Replacements in a minibinder against a VapC family toxin

The starting design was a 73-residue minibinder that laid two helices against its target, a VapC family toxin from a type II toxin-antitoxin system of Actinomycetota.

Target sequence: MKLLLDTHAFLWLTLGDDRLPQSARMIIDASDDIVLSTASVWEAEIKRAAGRLRVPPVEASAHAAGIPVIPVTATEATHAAGLPRHHRDPFDRMLVAQAQLSSRVLITRDADLRSYAVAVAW

Starting design: RKRRRRRRRFLYALEILVRRYRRKLRRIQSSDGGSGSSSSSRSFSRREKRRAARRYERRLEQFERIFEEFLEA

This is the structural model for those sequences.
């Protein structure tokens, strides 16, 4: 099962935060193919720079955890821009697009993303 | 104290990462056909297996350093 972690799922995993539920931890533990999007790195680092998020440097944490950071491609950005307007957050829309185009299950707490044609787990 | 709570959380995160790294290493080792050690050139060499193990160990050490530096911040 190929996974894409949303921003909070990644942060809670690498910090050992129990807001990541055991169901999500079990899915993550069982998968051999887990990635983090550069969109999530950007989102988290914006909040970190603004003082709204206290976490270690995100890219370094992903590397140490053995979780590849995938780029955002122009095709993915175009796809994200064309998504139905069920959700306004551009970072979440990018994650949906990337998950759809790479056939990945999106690990996210946000059940509203199920309104898109994307596999979601939590 | 905050440090004890954060250290407990680190151990939870580390447990998953260690299991995942051990599983990756076992897959490299099992590529030998599963009957025991093998020097077959069709699969990972003994040198390649040692390199993979050292890489995984270094990543876990880096993860620990990142967490410790975060605790000091």
């Amino acid at each position: 099962m190929k996974l894409l972690l949303d921003t909070h799922a990644f942060l809670w995993l690498t910090l050992g935060d129990d807001r990541l539920p055991q169901s999500a931890r079990m899915i993550i533990d069982a998968s051999d193919d887990i990635v983090l999007s550069t969109a999530s790195v950007w989102e988290a680092e914006i909040k970190r720079a603004a003082g709204r998020l206290r976490v270690p440097p995100v890219e370094a944490s992903a590397h140490a955890a053995g979780i590849p950071v995938i780029p955002v491609t122009a095709t993915e950005a175009t796809h994200a821009a064309g998504l139905p307007r069920h959700h306004r957050d551009p970072f979440d829309r990018m994650l949906v697009a990337q998950a759809q185009l790479s056939s990945r299950v999106l690990i996210t707490r946000d059940a509203d993303l199920r309104s898109y044609a994307v596999a979601v787990a939590w | 104290r905050k440090r004890r709570r954060r250290r407990r959380r680190f151990l939870y995160a580390l447990e998953i990462l260690v299991r995942r790294y051990r599983r990756k290493l076992r897959r490299i080792q099992s590529s030998d056909g599963g009957s025991g050690s093998s020097s077959s050139s069709r699969s990972f060499s003994r040198r390649e297996k040692r390199r993979a193990a050292r890489r995984y160990e270094r990543r876990l050490e880096q993860f620990e350093r990142i967490f410790e530096e975060f605790l000091e911040a």

On the binder's first helix, Ala13, Ile16 and Leu17 rested against target Thr14, Leu13 and Ala65, Arg20 and Tyr21 hydrogen-bonded to target backbone, and other arginines paired with target Asp17, Asp29 and Asp32. On the second, Phe63, Ile66 and Phe70 covered a largely nonpolar stretch including target Val55, Pro56, Ala60 and Ala64. Nothing was measured in a lab: all structures were predicted, and each effect was judged from a computed score for the interface.

The first variant, R20H, ranked worse than the starting design. Arg20 had hydrogen-bonded to the backbone of target Ile28 and Ser31 while lying against Ile34. The variant could not be placed reliably, but histidine probably lacked the reach for those bonds.

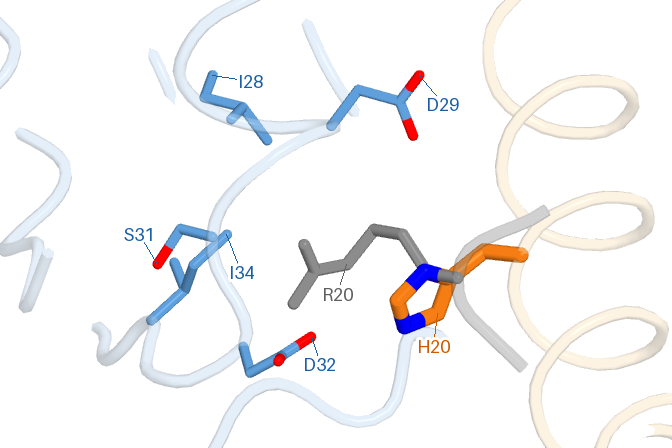
R20H overlaid on the earlier pose near target Ile28, Ser31 and Ile34, with the old side chain gray, the new one orange and target residues blue. These views use one predicted model apiece and draw its polar contacts as dashes; the text goes by what most predictions agree on, which may be fewer bonds.

With Y21Q, predicted binding was essentially unchanged. Tyr21 had bonded to the backbone of target Ala64 and Gly66, whereas glutamine only grazed Ala65 and Gly66. Binder Ile16, Leu17 and Arg19 picked up contacts elsewhere, which may have compensated. The starting design remained the incumbent.

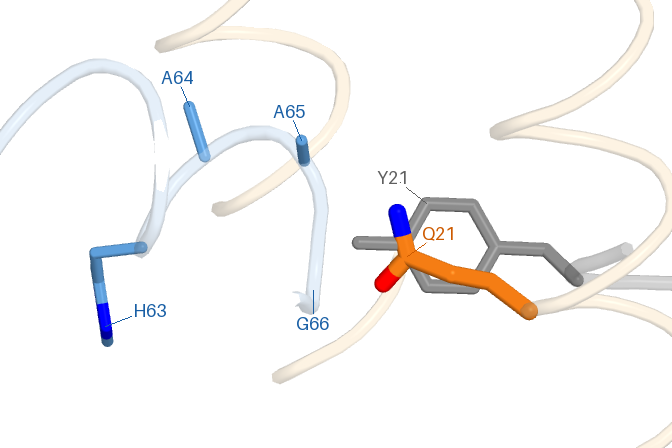
Y21Q beside target Ala64, Ala65 and Gly66.

I66V reduced predicted binding. Ile66, on the second helix, had sat against target Pro56 and Ala60. Valine is one carbon shorter and may have underfilled that spot, though the modelled pose was too uncertain to tell.

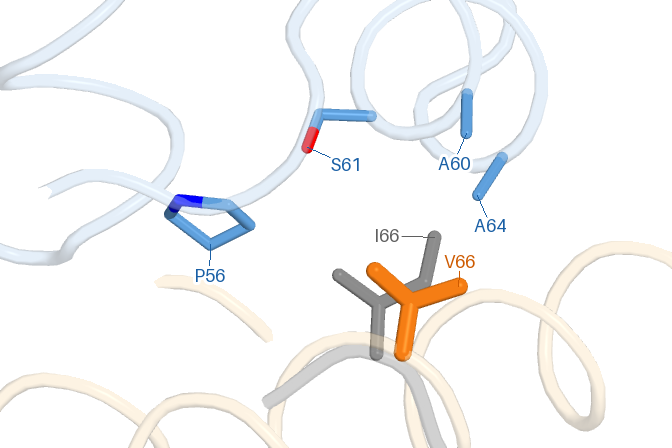
I66V overlaid on the earlier pose near target Pro56 and Ala60.

R19N was inferior by the score. Arg19 had formed a salt bridge from the first helix to target Asp29, which a short, neutral asparagine cannot make. That loss is a plausible cause, although no dependable pose emerged.

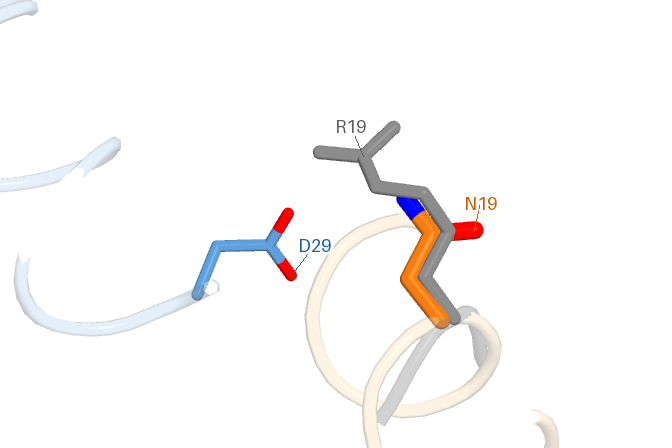
R19N near target Asp29.

For R20L+Y21E+I66L, predicted affinity fell. The replacements removed the side chains that bonded to target backbone around Ser31 and Gly66 and reshaped the one against Pro56. The complex was not modelled with confidence, and no single replacement could be blamed.

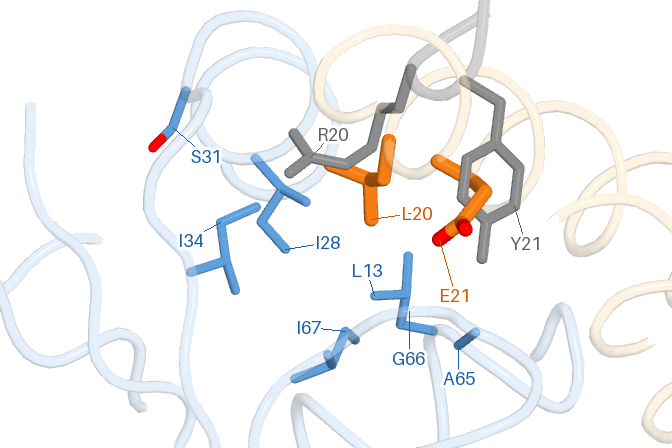
R20L and Y21E near target Ile28, Ser31, Ile34 and Gly66.

R9N+R27A+Q62A ranked about level with the incumbent and was not kept. Asn9 still touched target Gly16 but gave up the salt bridge to Asp17, Ala27 lost the one to Asp32, and Ala62 hardly reached Ala64. Binder Arg20 also left target Ile34. These two salt bridges at the ends of the contact strip appeared dispensable, unless opposing effects cancelled.

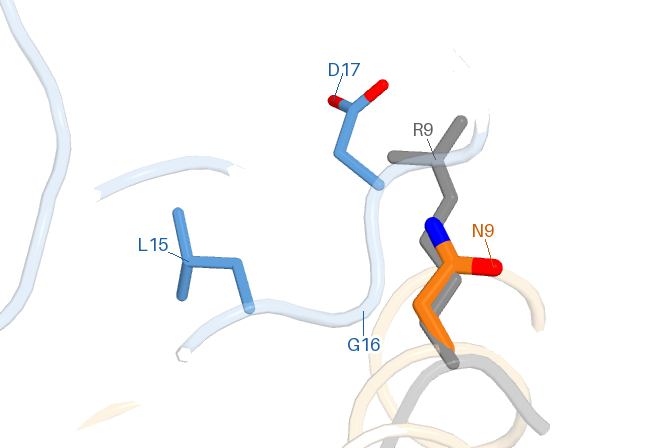
R9N beside target Gly16 and Asp17.

I16F improved predicted binding by a large margin. Ile16, in the middle of the first helix's contact face, had touched target Leu13 and Arg25. Phenylalanine kept Leu13 and lay against Ile28 and Asp29 instead of Arg25. The larger ring probably filled the hydrophobic space between target Leu13 and Ile28 better, outweighing the loss of binder Arg23's salt bridge to Asp32. This variant became the incumbent.

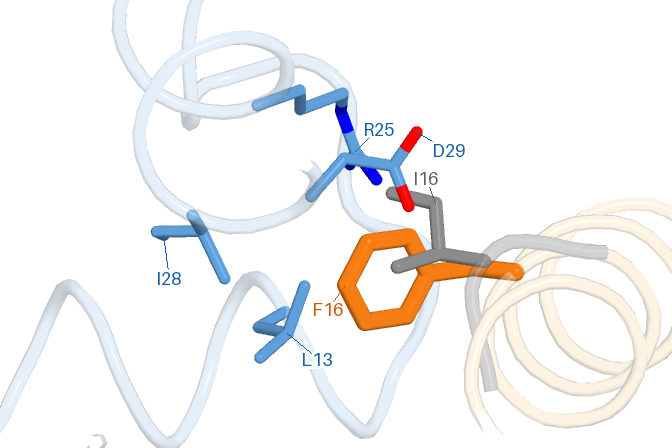
I16F among target Leu13, Arg25, Ile28 and Asp29.

Predicted affinity rose with R6L+Y12R+R27N, and all three were carried forward. Arg6 had been close to the like-charged target Arg54, and leucine removed that presumed repulsion while making little contact itself. Tyr12 had leaned on target Gly16 and Arg25; arginine stayed against Gly16, hydrogen-bonded to its backbone and formed a salt bridge with Asp18. Asn27 gave up the salt bridge to target Asp32, but binder Arg23 regained its own and bonded to the Ser31 backbone. The credit could not be divided among the replacements.

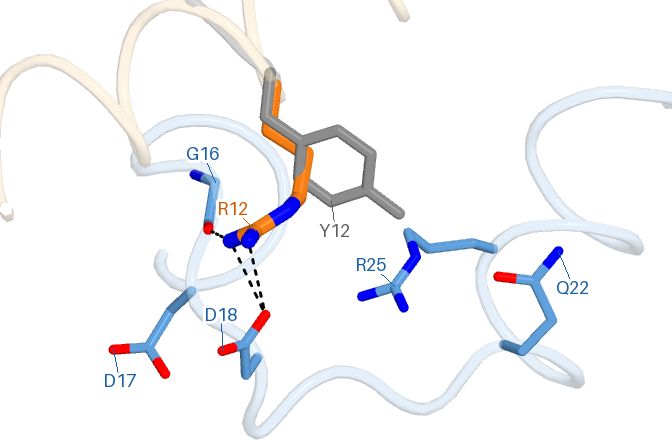
Y12R near target Gly16, Asp18 and Arg25.

Y21Q, now made on this incumbent, ranked far worse. The tyrosine's hydrogen bonds to the backbone of target Ala64 and Gly66 vanished, and glutamine found no lasting contact. The same replacement had been tolerated in the starting design, so perhaps the improved interface depended more on this anchor or had less freedom to compensate.

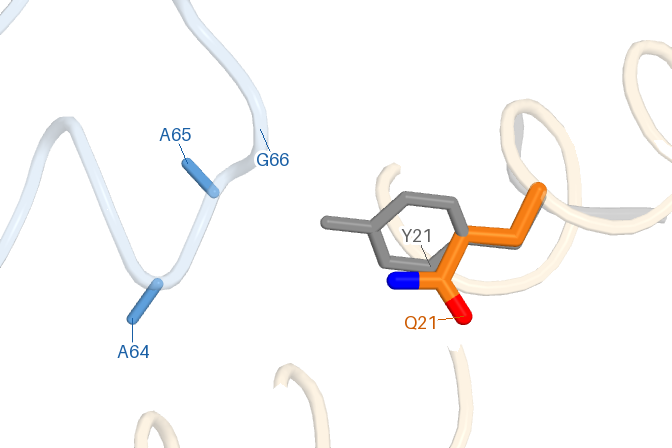
Y21Q near target Ala64, Ala65 and Gly66.

F63L sharply reduced predicted binding. Phe63 had spanned target Thr14 and Ala64 from the second helix, while leucine only brushed Ala64. Binder Tyr21 also lost its bond to target Gly66, suggesting that the ring both filled space and steadied nearby contacts.

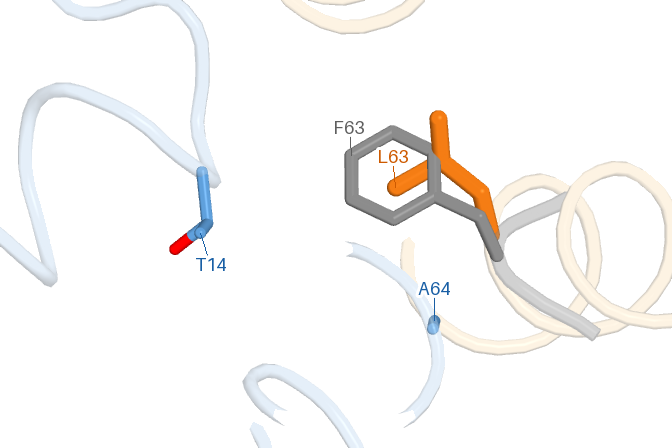
F63L near target Thr14 and Ala64.

N27K left predicted binding about where it was. Lysine restored a salt bridge to target Asp32, which asparagine had scarcely reached. An exposed charge pair competes with water and often adds little, which would fit every residue tried here. Asn27 stayed.

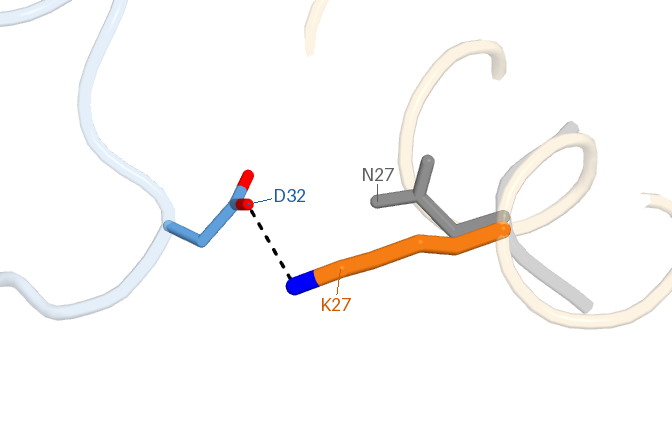
N27K beside target Asp32.

L17I+Y21Q+F63L was far inferior by the score, and its position on the target was uncertain. Leu17, Tyr21 and Phe63 had together covered target Ala64, Ala65 and Gly66. Y21Q and F63L had each been costly alone on this incumbent, so the result said little about L17I.

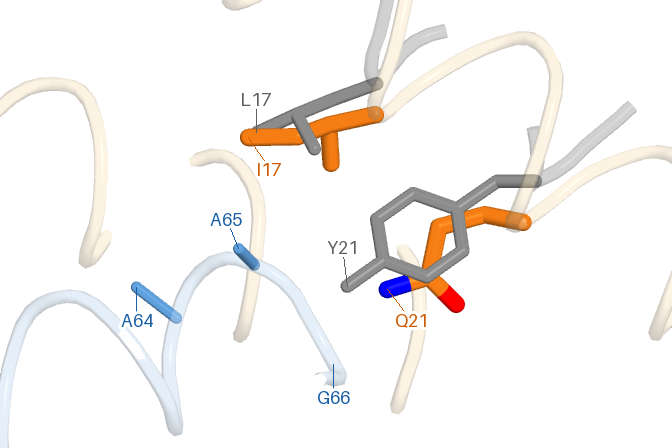
Y21Q and L17I near target Ala64, Ala65 and Gly66.

R9N by itself ranked better and became the incumbent. Asparagine kept the contact with target Gly16 but lost the salt bridge to Asp17, and binder Arg12 lost its bridge to Asp18. The contacts do not explain the gain. The earlier neutral variant containing R9N had different companions and a different background.

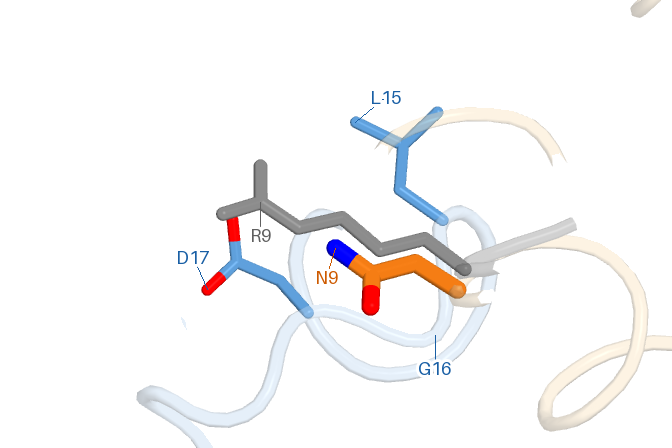
R9N next to target Leu15, Gly16 and Asp17.

Q62T made no real difference to predicted affinity and was set aside. Threonine lay against target Ala64 as glutamine had, and binder Phe67 gained a contact with target Leu15. As the earlier alanine also suggested, position 62 seemed undemanding.

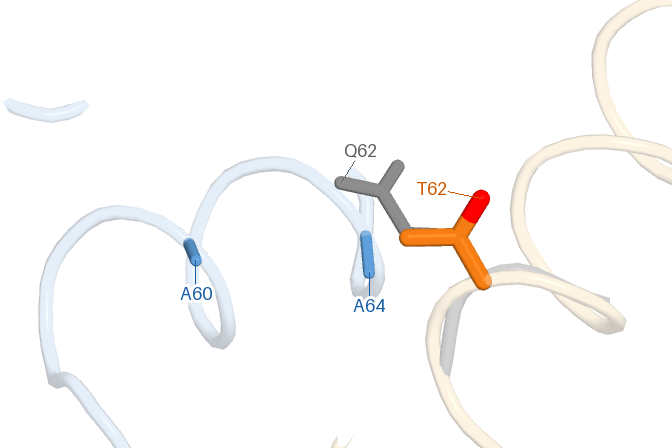
Q62T near target Ala60 and Ala64.

With L17I alone, the ranking held steady. Isoleucine preserved the contact with target Ala65, so either aliphatic shape apparently served. Binder Arg59 and Phe70 added contacts with target His63 and Leu15 without evident benefit, and Leu17 was retained.

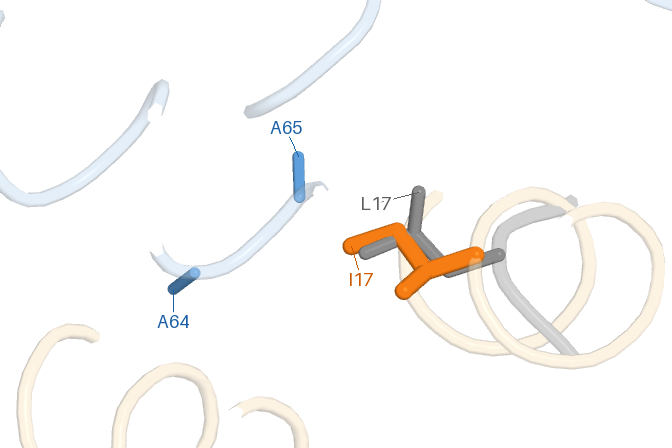
L17I beside target Ala64 and Ala65.

R12K was on a par with the incumbent by the score. Lysine kept the contact and backbone hydrogen bond with target Gly16, moved away from the like-charged Arg25 and paired with Asp18. Either long, basic side chain seemed adequate, and Arg12 remained.

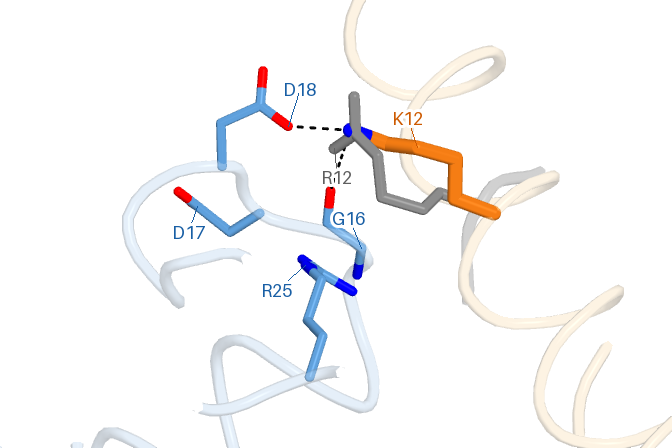
R12K among target Gly16, Asp18 and Arg25.

R59D left predicted binding unchanged despite reversing a charge, and was not adopted. Aspartate touched target Ala64 as arginine had, while binder Phe63 and Phe67 gained contacts with target Ala65 and Leu15. Neither side chain at 59 had a charged partner, which probably explains the indifference.

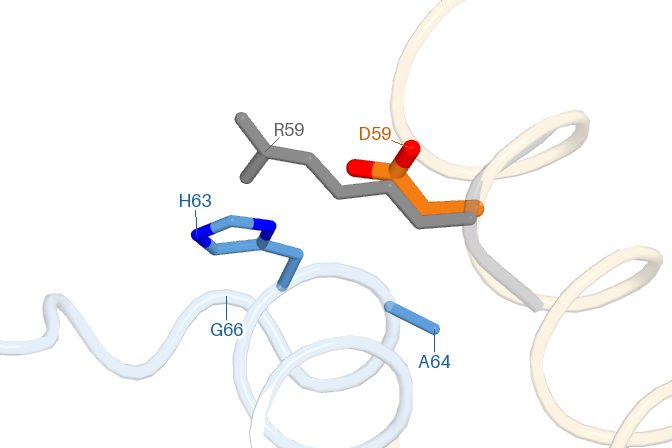
R59D near target His63, Ala64 and Gly66.

The best design overall was therefore R6L+R9N+Y12R+I16F+R27N, which ranked far better than the start and had a confidently predicted interface.

Final design: RKRRRLRRNFLRALEFLVRRYRRKLRNIQSSDGGSGSSSSSRSFSRREKRRAARRYERRLEQFERIFEEFLEA

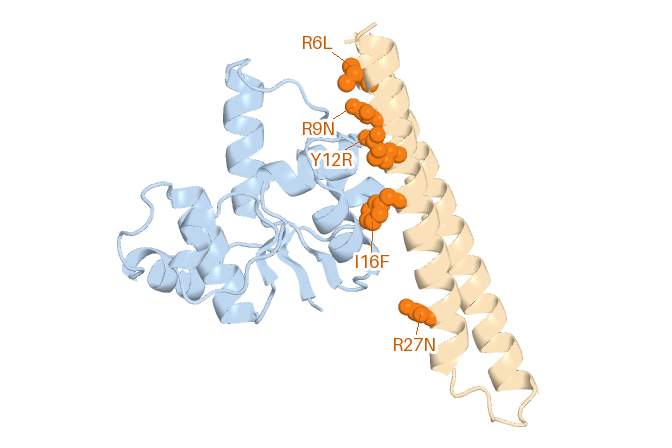
The final complex, with the target pale blue, the binder pale orange and side chains that differ from the start as orange spheres.

For this target, the predictions favored aromatic side chains at the center of the interface: binder Phe16 against target Leu13 and Ile28, Phe63 across Thr14 and Ala64, and Tyr21 bonding to the backbone from Ala64 to Gly66. Around them, they favored isoleucine at 66 against target Pro56 and Ala60, leucine or isoleucine at 17 against Ala65, and arginines at 19 and 20 to reach Asp29 and the Ser31 backbone. Binder Arg23 and Phe70 also held contacts but were never varied.

At the edges, the predictions preferred asparagine to arginine at binder position 9, accepted arginine or lysine at 12, and tolerated changes at 27, 59 and 62. The main things to avoid were shrinking the side chains at 16, 19, 20, 21, 63 and 66, and counting on an extra peripheral salt bridge to raise predicted affinity.